The surface we're looking at is a pair of loops, one carrying an aspartate and the other a tryptophan and a threonine, with a lysine-bearing helix and some strand alongside. It belongs to the bacterial UPF0235 protein HPP59_02200, and a helical minibinder of 89 residues covers it.

Here is the target: MDEIPETVISVKILPKSSRDEIIGMEEGICKVKIKAPPVDGKANKALIKVLAKEFNLPKKSIEIISGWTSRLKRVRISGLTQKDLTSLVSRLTS

And here is the starting binder: HSLFSERTVERVYRQLAAILENRGDIDKQQAGLSAAMKTLQRAEKRLGLPPSSSEEIGAVIDEGLDAAAKYSSKEKAKAALRRALRRLQ

The two are predicted to dock like this:
Amino acid sequence: MDEIPETVISVKILPKSSRDEIIGMEEGICKVKIKAPPVDGKANKALIKVLAKEFNLPKKSIEIISGWTSRLKRVRISGLTQKDLTSLVSRLTS
Amino acid sequence: HSLFSERTVERVYRQLAAILENRGDIDKQQAGLSAAMKTLQRAEKRLGLPPSSSEEIGAVIDEGLDAAAKYSSKEKAKAALRRALRRLQ
Repeated sequence: MDEIPETVISVKILPKSSRDEIIGMEEGICKVKIKAPPVDGKANKALIKVLAKEFNLPKKSIEIISGWTSRLKRVRISGLTQKDLTSLVSRLTS
Repeated sequence: HSLFSERTVERVYRQLAAILENRGDIDKQQAGLSAAMKTLQRAEKRLGLPPSSSEEIGAVIDEGLDAAAKYSSKEKAKAALRRALRRLQ
């Protein structure tokens, strides 16, 4: 069995933000405020940075796999377990 | 009528395929996205089409990337890209 888990999450970029931050998880979608527009190269880099920091993972572990220019993206995270995701949801809904 | 030439479709397809090959390298992927957007913007200008918004061009690119990832056949992926391009006229 592989020792490196992979988890795919849906991410929604919220517009008109003053700073980059994860603000919640709702209906299986991780909502993230990003200053840059979704079509901007800085938006994808900022998203990767925010997720890497939240989960304490290398940036290269975070890969956008669909919705490259869209507010709704699918992201593959190598090294993220379902337990890590559950812990995040607990932190953001409390 | 398809307004976009086969040369344009081929060039955009190759740009999108290269983005998918650069997984793990966000800087190269973003450069590829910018190049594909510019290719389509220039093609619209050559054809005398009204300029599309960045959001409209981005949607076509996203559909093209999804098709390139989904289909092993270059011809099937290019056919999907041609369909998406019709949204730009």

Every structure and outcome you'll meet is computed, by comparing modelled interfaces, and none is measured. Each candidate is judged against the parent sequence, meaning the best design so far.

We begin with A59Q and D62W, on the binder's third helix. This variant looks like a far worse binder than the parent sequence in the prediction. A59 only grazes the target's T69, but D62 lies against target G67 and T69, hydrogen-bonding to the W68 and T69 backbone and to the T69 side chain. Tryptophan probably can't reproduce that, though the model offers no reliable placement to inspect.

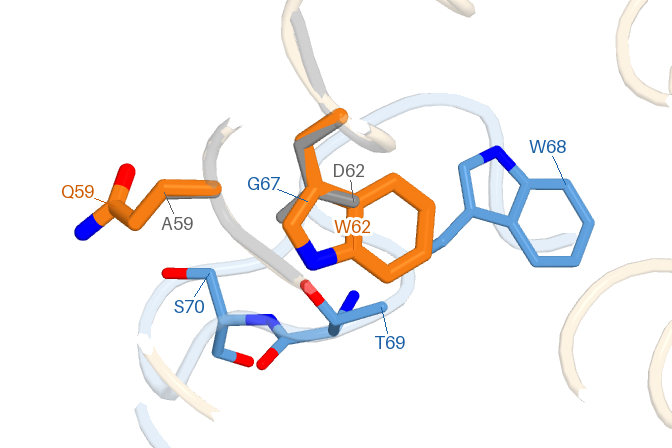
D62W and A59Q, laid onto the parent's pose near target G67 to S70, with old side chains gray, new ones orange and target residues blue. Throughout, dashed lines are the polar contacts of just the one model drawn; a bond that most other predictions lack is treated as absent in the text.

So here's the deal with D27Q and D62E: predicted binding is much worse. Binder D27, on the second helix, forms a salt bridge with target K45, and glutamine removes its charge. Glutamate keeps the charge at 62 but reaches farther. With no dependable pose, either could be responsible.

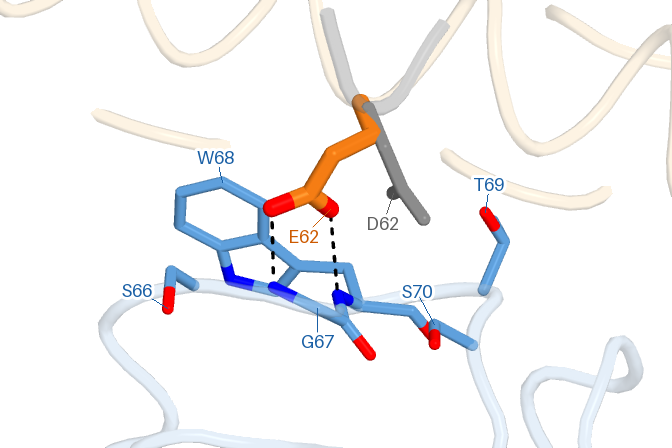
D62E beside target S66 to S70.

Now, when it comes to D62Q with L65V, modelled binding falls sharply, and the arrangement is uncertain. Glutamine is longer than aspartate and neutral. Binder L65, a turn along the helix, rests on target W68, which a shorter valine may struggle to reach.

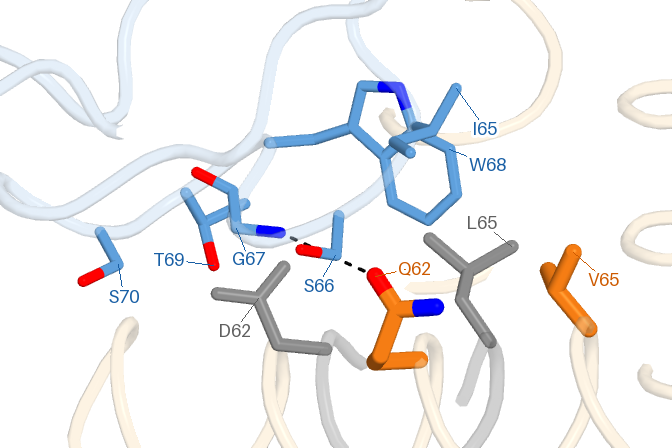
D62Q and L65V beside target I65 to S70.

Modelling R23Y with S54N suggests poorer binding. The binder's loop residue R23 sits against target E63, near the like-charged R76. Tyrosine keeps the contact and removes that repulsion, but also any attraction to E63. Binder position 54 skims target V39 either way, and binder Q30 gains a hydrogen bond to the target's G41 backbone. These contacts don't clearly explain the decline.

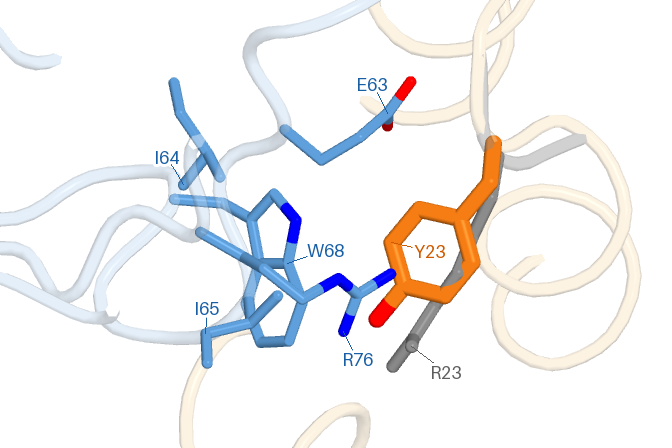
R23Y near target E63 and R76.

Predicted binding with L33A and S54D worsens. Alanine, on the second helix, still touches target W68 as leucine does, while position 54 drifts from the edge of target V39 to that of T69. Binder I26 and Q30 pick up W68, and M37 picks up T69. But I26 leaves target K45, and binder G58 and D62 lose backbone hydrogen bonds to T69 and W68 respectively, which may outweigh the new packing.

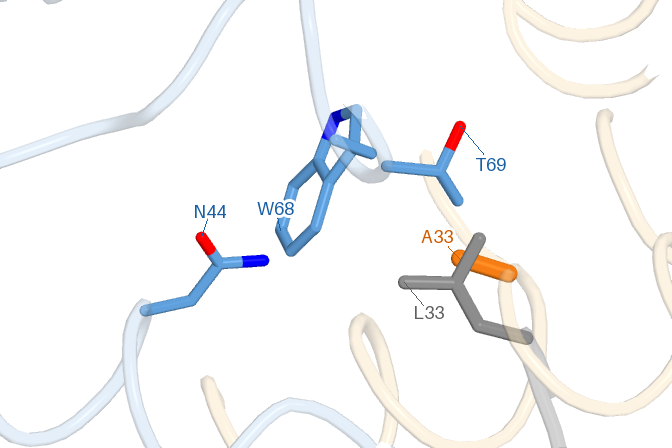
L33A with target N44, W68 and T69.

Here Q30W with L65V lowers computed binding drastically, and the binder finds no convincing position. Its Q30 ordinarily nestles against target G41 and N44, hydrogen-bonding to N44. A bulky ring could crowd that spot, but the shortened side chain at 65 is a suspect too.

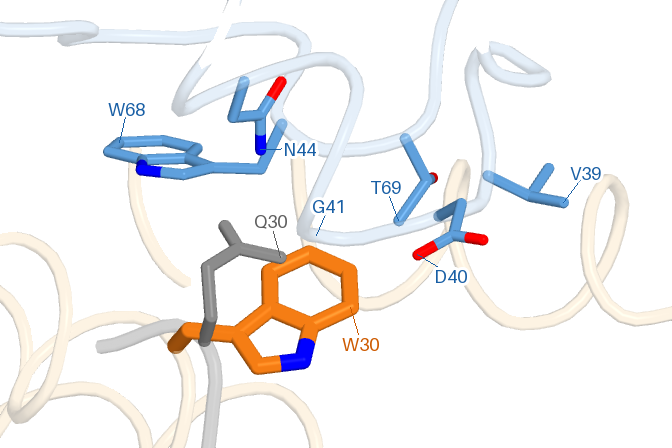
Q30W near target G41, N44 and W68.

The Q30H and D62L variant looks far weaker in the model, with no trustworthy pose. Histidine changes the geometry offered to target N44. Leucine is roughly aspartate's shape, but its side chain can't hydrogen-bond to the target's loop.

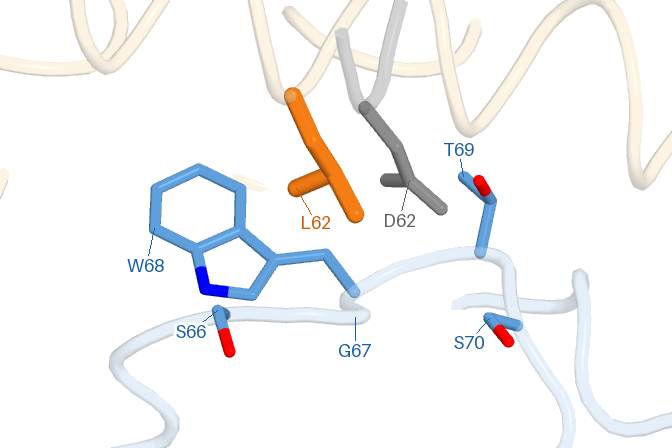
D62L beside target S66 to S70.

The story with D27Y and L65V is much poorer predicted binding. Tyrosine gives up the charge facing target K45, and valine offers W68 less reach. The pose is unresolved, and we can't divide the blame.

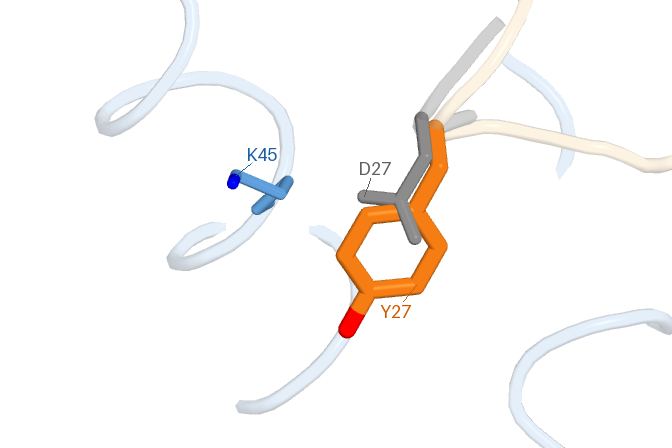
D27Y opposite target K45.

When it comes to L33I with D62G, expected binding gets worse. Isoleucine keeps the contact with target W68. Glycine manages a backbone hydrogen bond to target T69, and binder D66 picks up the target's G67 backbone. That may be only partial compensation for everything the aspartate supplies.

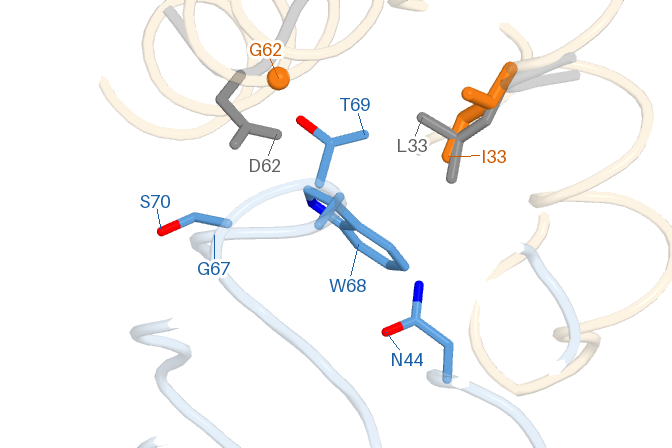
D62G and L33I near target N44 and G67 to S70.

The prediction for R23H with I26E suggests essentially unchanged binding. Histidine stays against target E63, without arginine's full charge next to R76. On the second helix, position 26 keeps target K45 but trades hydrophobic contact with I48 for a salt bridge to K59. Gains and losses may cancel, and we keep the parent sequence.

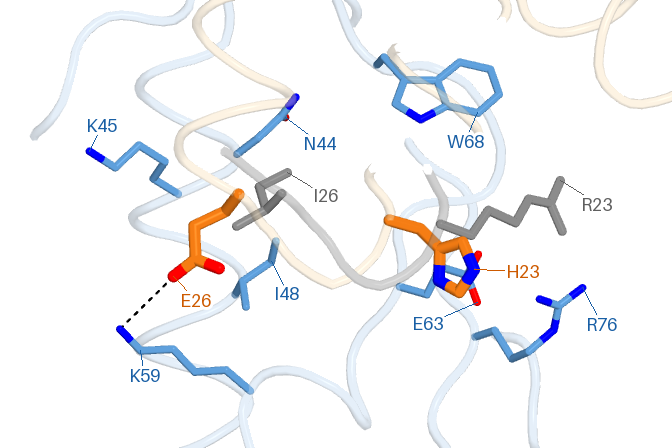
I26E and R23H near target K45, I48, K59, E63 and R76.

Modelled binding with L33I and D62K worsens greatly, leaving no credible pose. We've just seen L33I do less badly alongside glycine at 62, so this comparison points to the lysine. A long, positive side chain presumably suits the target's loop even less than none.

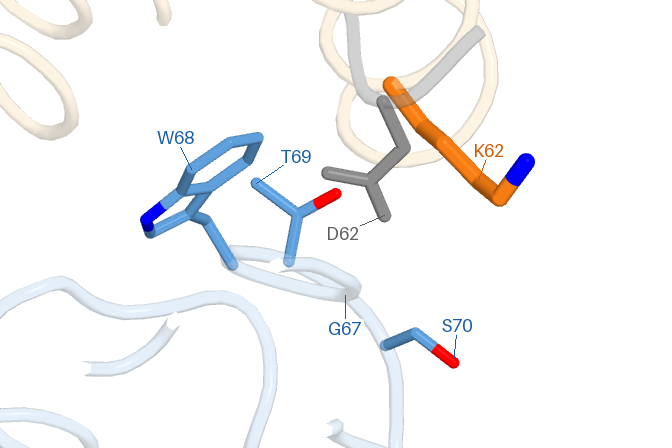
D62K beside target G67 to S70.

Here D62G with L65E lowers predicted binding steeply. Glycine removes the hydrogen-bonding side chain, and glutamate puts a charge where leucine covers target W68. The pose is now unreliable, whereas it survives D62G with L33I, which hints that the hydrophobic contact at 65 matters.

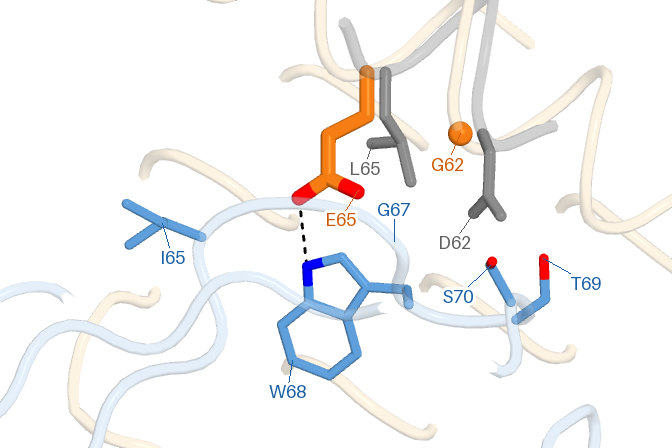
D62G and L65E near target G67, W68 and T69.

The G32A and S72P variant looks like a better binder than the parent sequence in the model. Neither position keeps steady contact with the target, before or after. Alanine favors helix at 32, and proline can stiffen the loop at 72, so the benefit may be indirect. Elsewhere, binder I26 gains target W68 and binder L33 gains T69. Both edits go into the parent sequence.

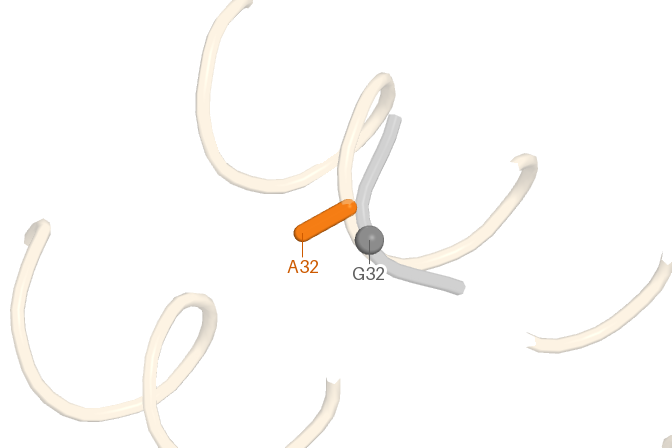
G32A, with no target residue close enough to draw.

And the deal with M37F and Q41R, on the second helix? Predicted binding is better. Methionine touches target D40, while phenylalanine spans both D40 and T69. Glutamine has no steady partner, while arginine forms a salt bridge with D40. Binder S54 now hydrogen-bonds to D40's side chain and backbone, and binder I61 meets T69 as L33 lets go. Engaging both target loops plausibly explains the gain, and we carry the pair forward.

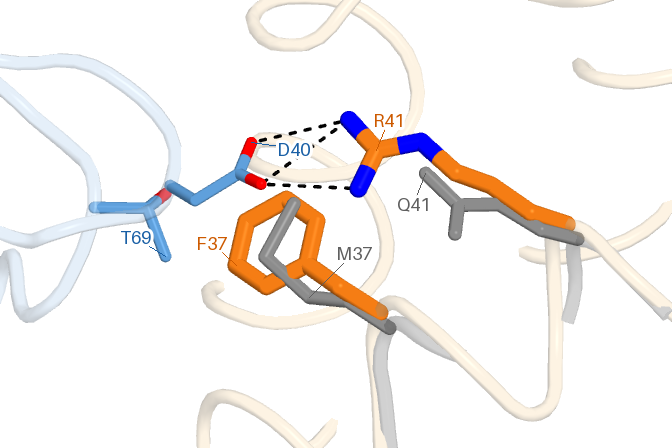
M37F and Q41R with target D40 and T69.

As for G24E with D62K, computed binding gets far worse, with no settled placement. The binder's loop residue G24 only brushes target K60 and E63. D62 by now also hydrogen-bonds to the target's S70 backbone, so given our earlier lysine, it is the likelier source of trouble.

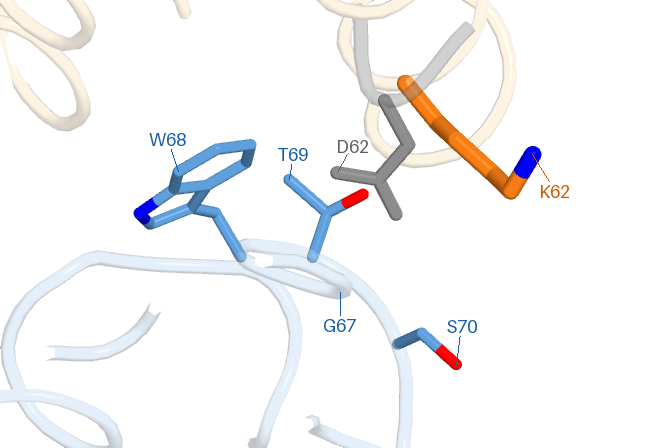
D62K against target G67, W68, T69 and S70.

Modelling I26L with S54R suggests much poorer binding. Leucine keeps target I48 but loses K45 and W68. Arginine gives up serine's hydrogen bonds to target D40 and merely grazes V39. Binder Q30 gains contact with target G41, but the salt bridge from binder R41 to D40 disappears. Both edited sites seem to fit less well.

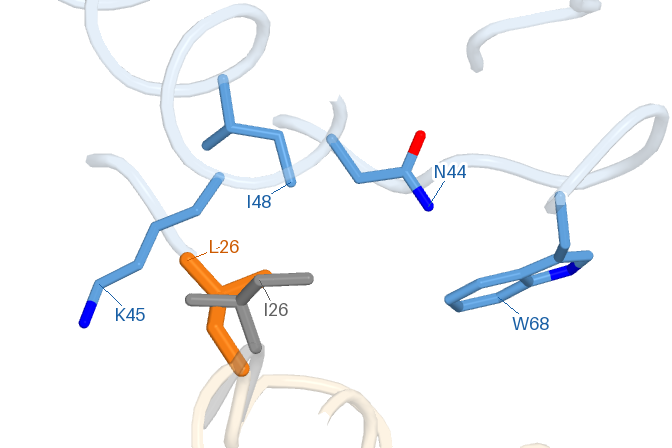
I26L among target N44, K45, I48 and W68.

Expected binding with I26V and F37T worsens severely, and no pose is convincing. Both side chains shrink, so valine may fall short of target K45, I48 and W68, and threonine may fail to span D40 and T69.

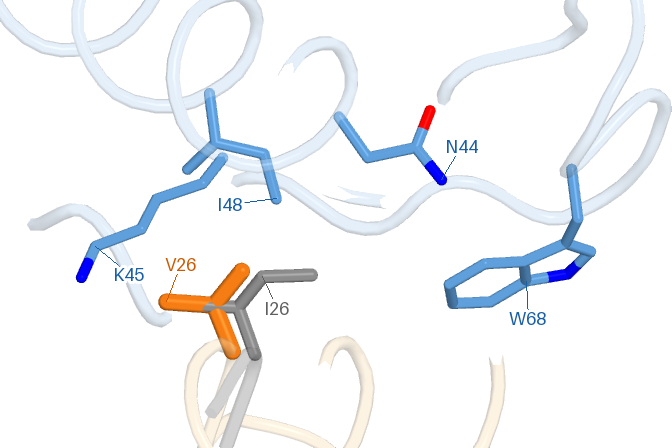
I26V near target N44, K45, I48 and W68.

The best design overall, then, carries G32A, M37F, Q41R and S72P. It is predicted to bind far better than the start, with a confidently modelled interface.

Here is its sequence: HSLFSERTVERVYRQLAAILENRGDIDKQQAALSAAFKTLRRAEKRLGLPPSSSEEIGAVIDEGLDAAAKYPSKEKAKAALRRALRRLQ

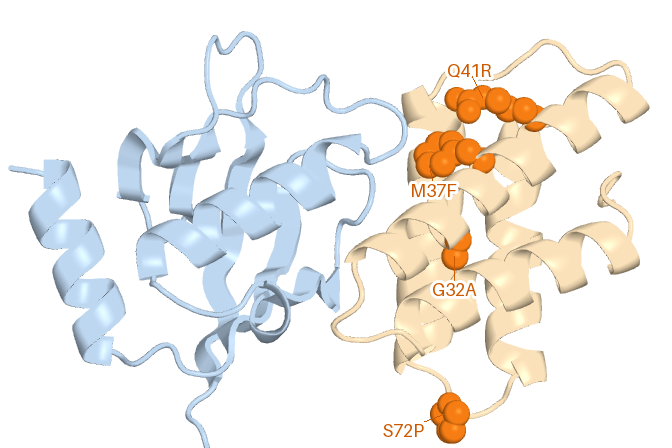
The final complex, with the target pale blue, the binder pale orange and side chains that differ from the start as orange spheres.

So what does this target want? Our edits all come in pairs, so single positions are inferences, but the predictions favor a short, acidic hydrogen-bond acceptor, binder D62, against the target's G67 to S70 loop, supported by the backbone of G58. They favor surrounding target W68 with binder I19, I26, Q29 and L65, and covering T69 with hydrophobic F37 and I61. At target D40, they favor positive R41 and small, polar S54. Binder D27 pairs with target K45 and R23 with E63, although histidine at 23 is tolerated together with glutamate at 26. Away from the interface, A32 and P72 together appear to help.

The predictions argue against replacing D62, even with glutamate, and against shortening or charging L65. Be wary, too, of arginine at 54, of aromatic rings at 27 or 30, and of shrinking 26 and 37 together.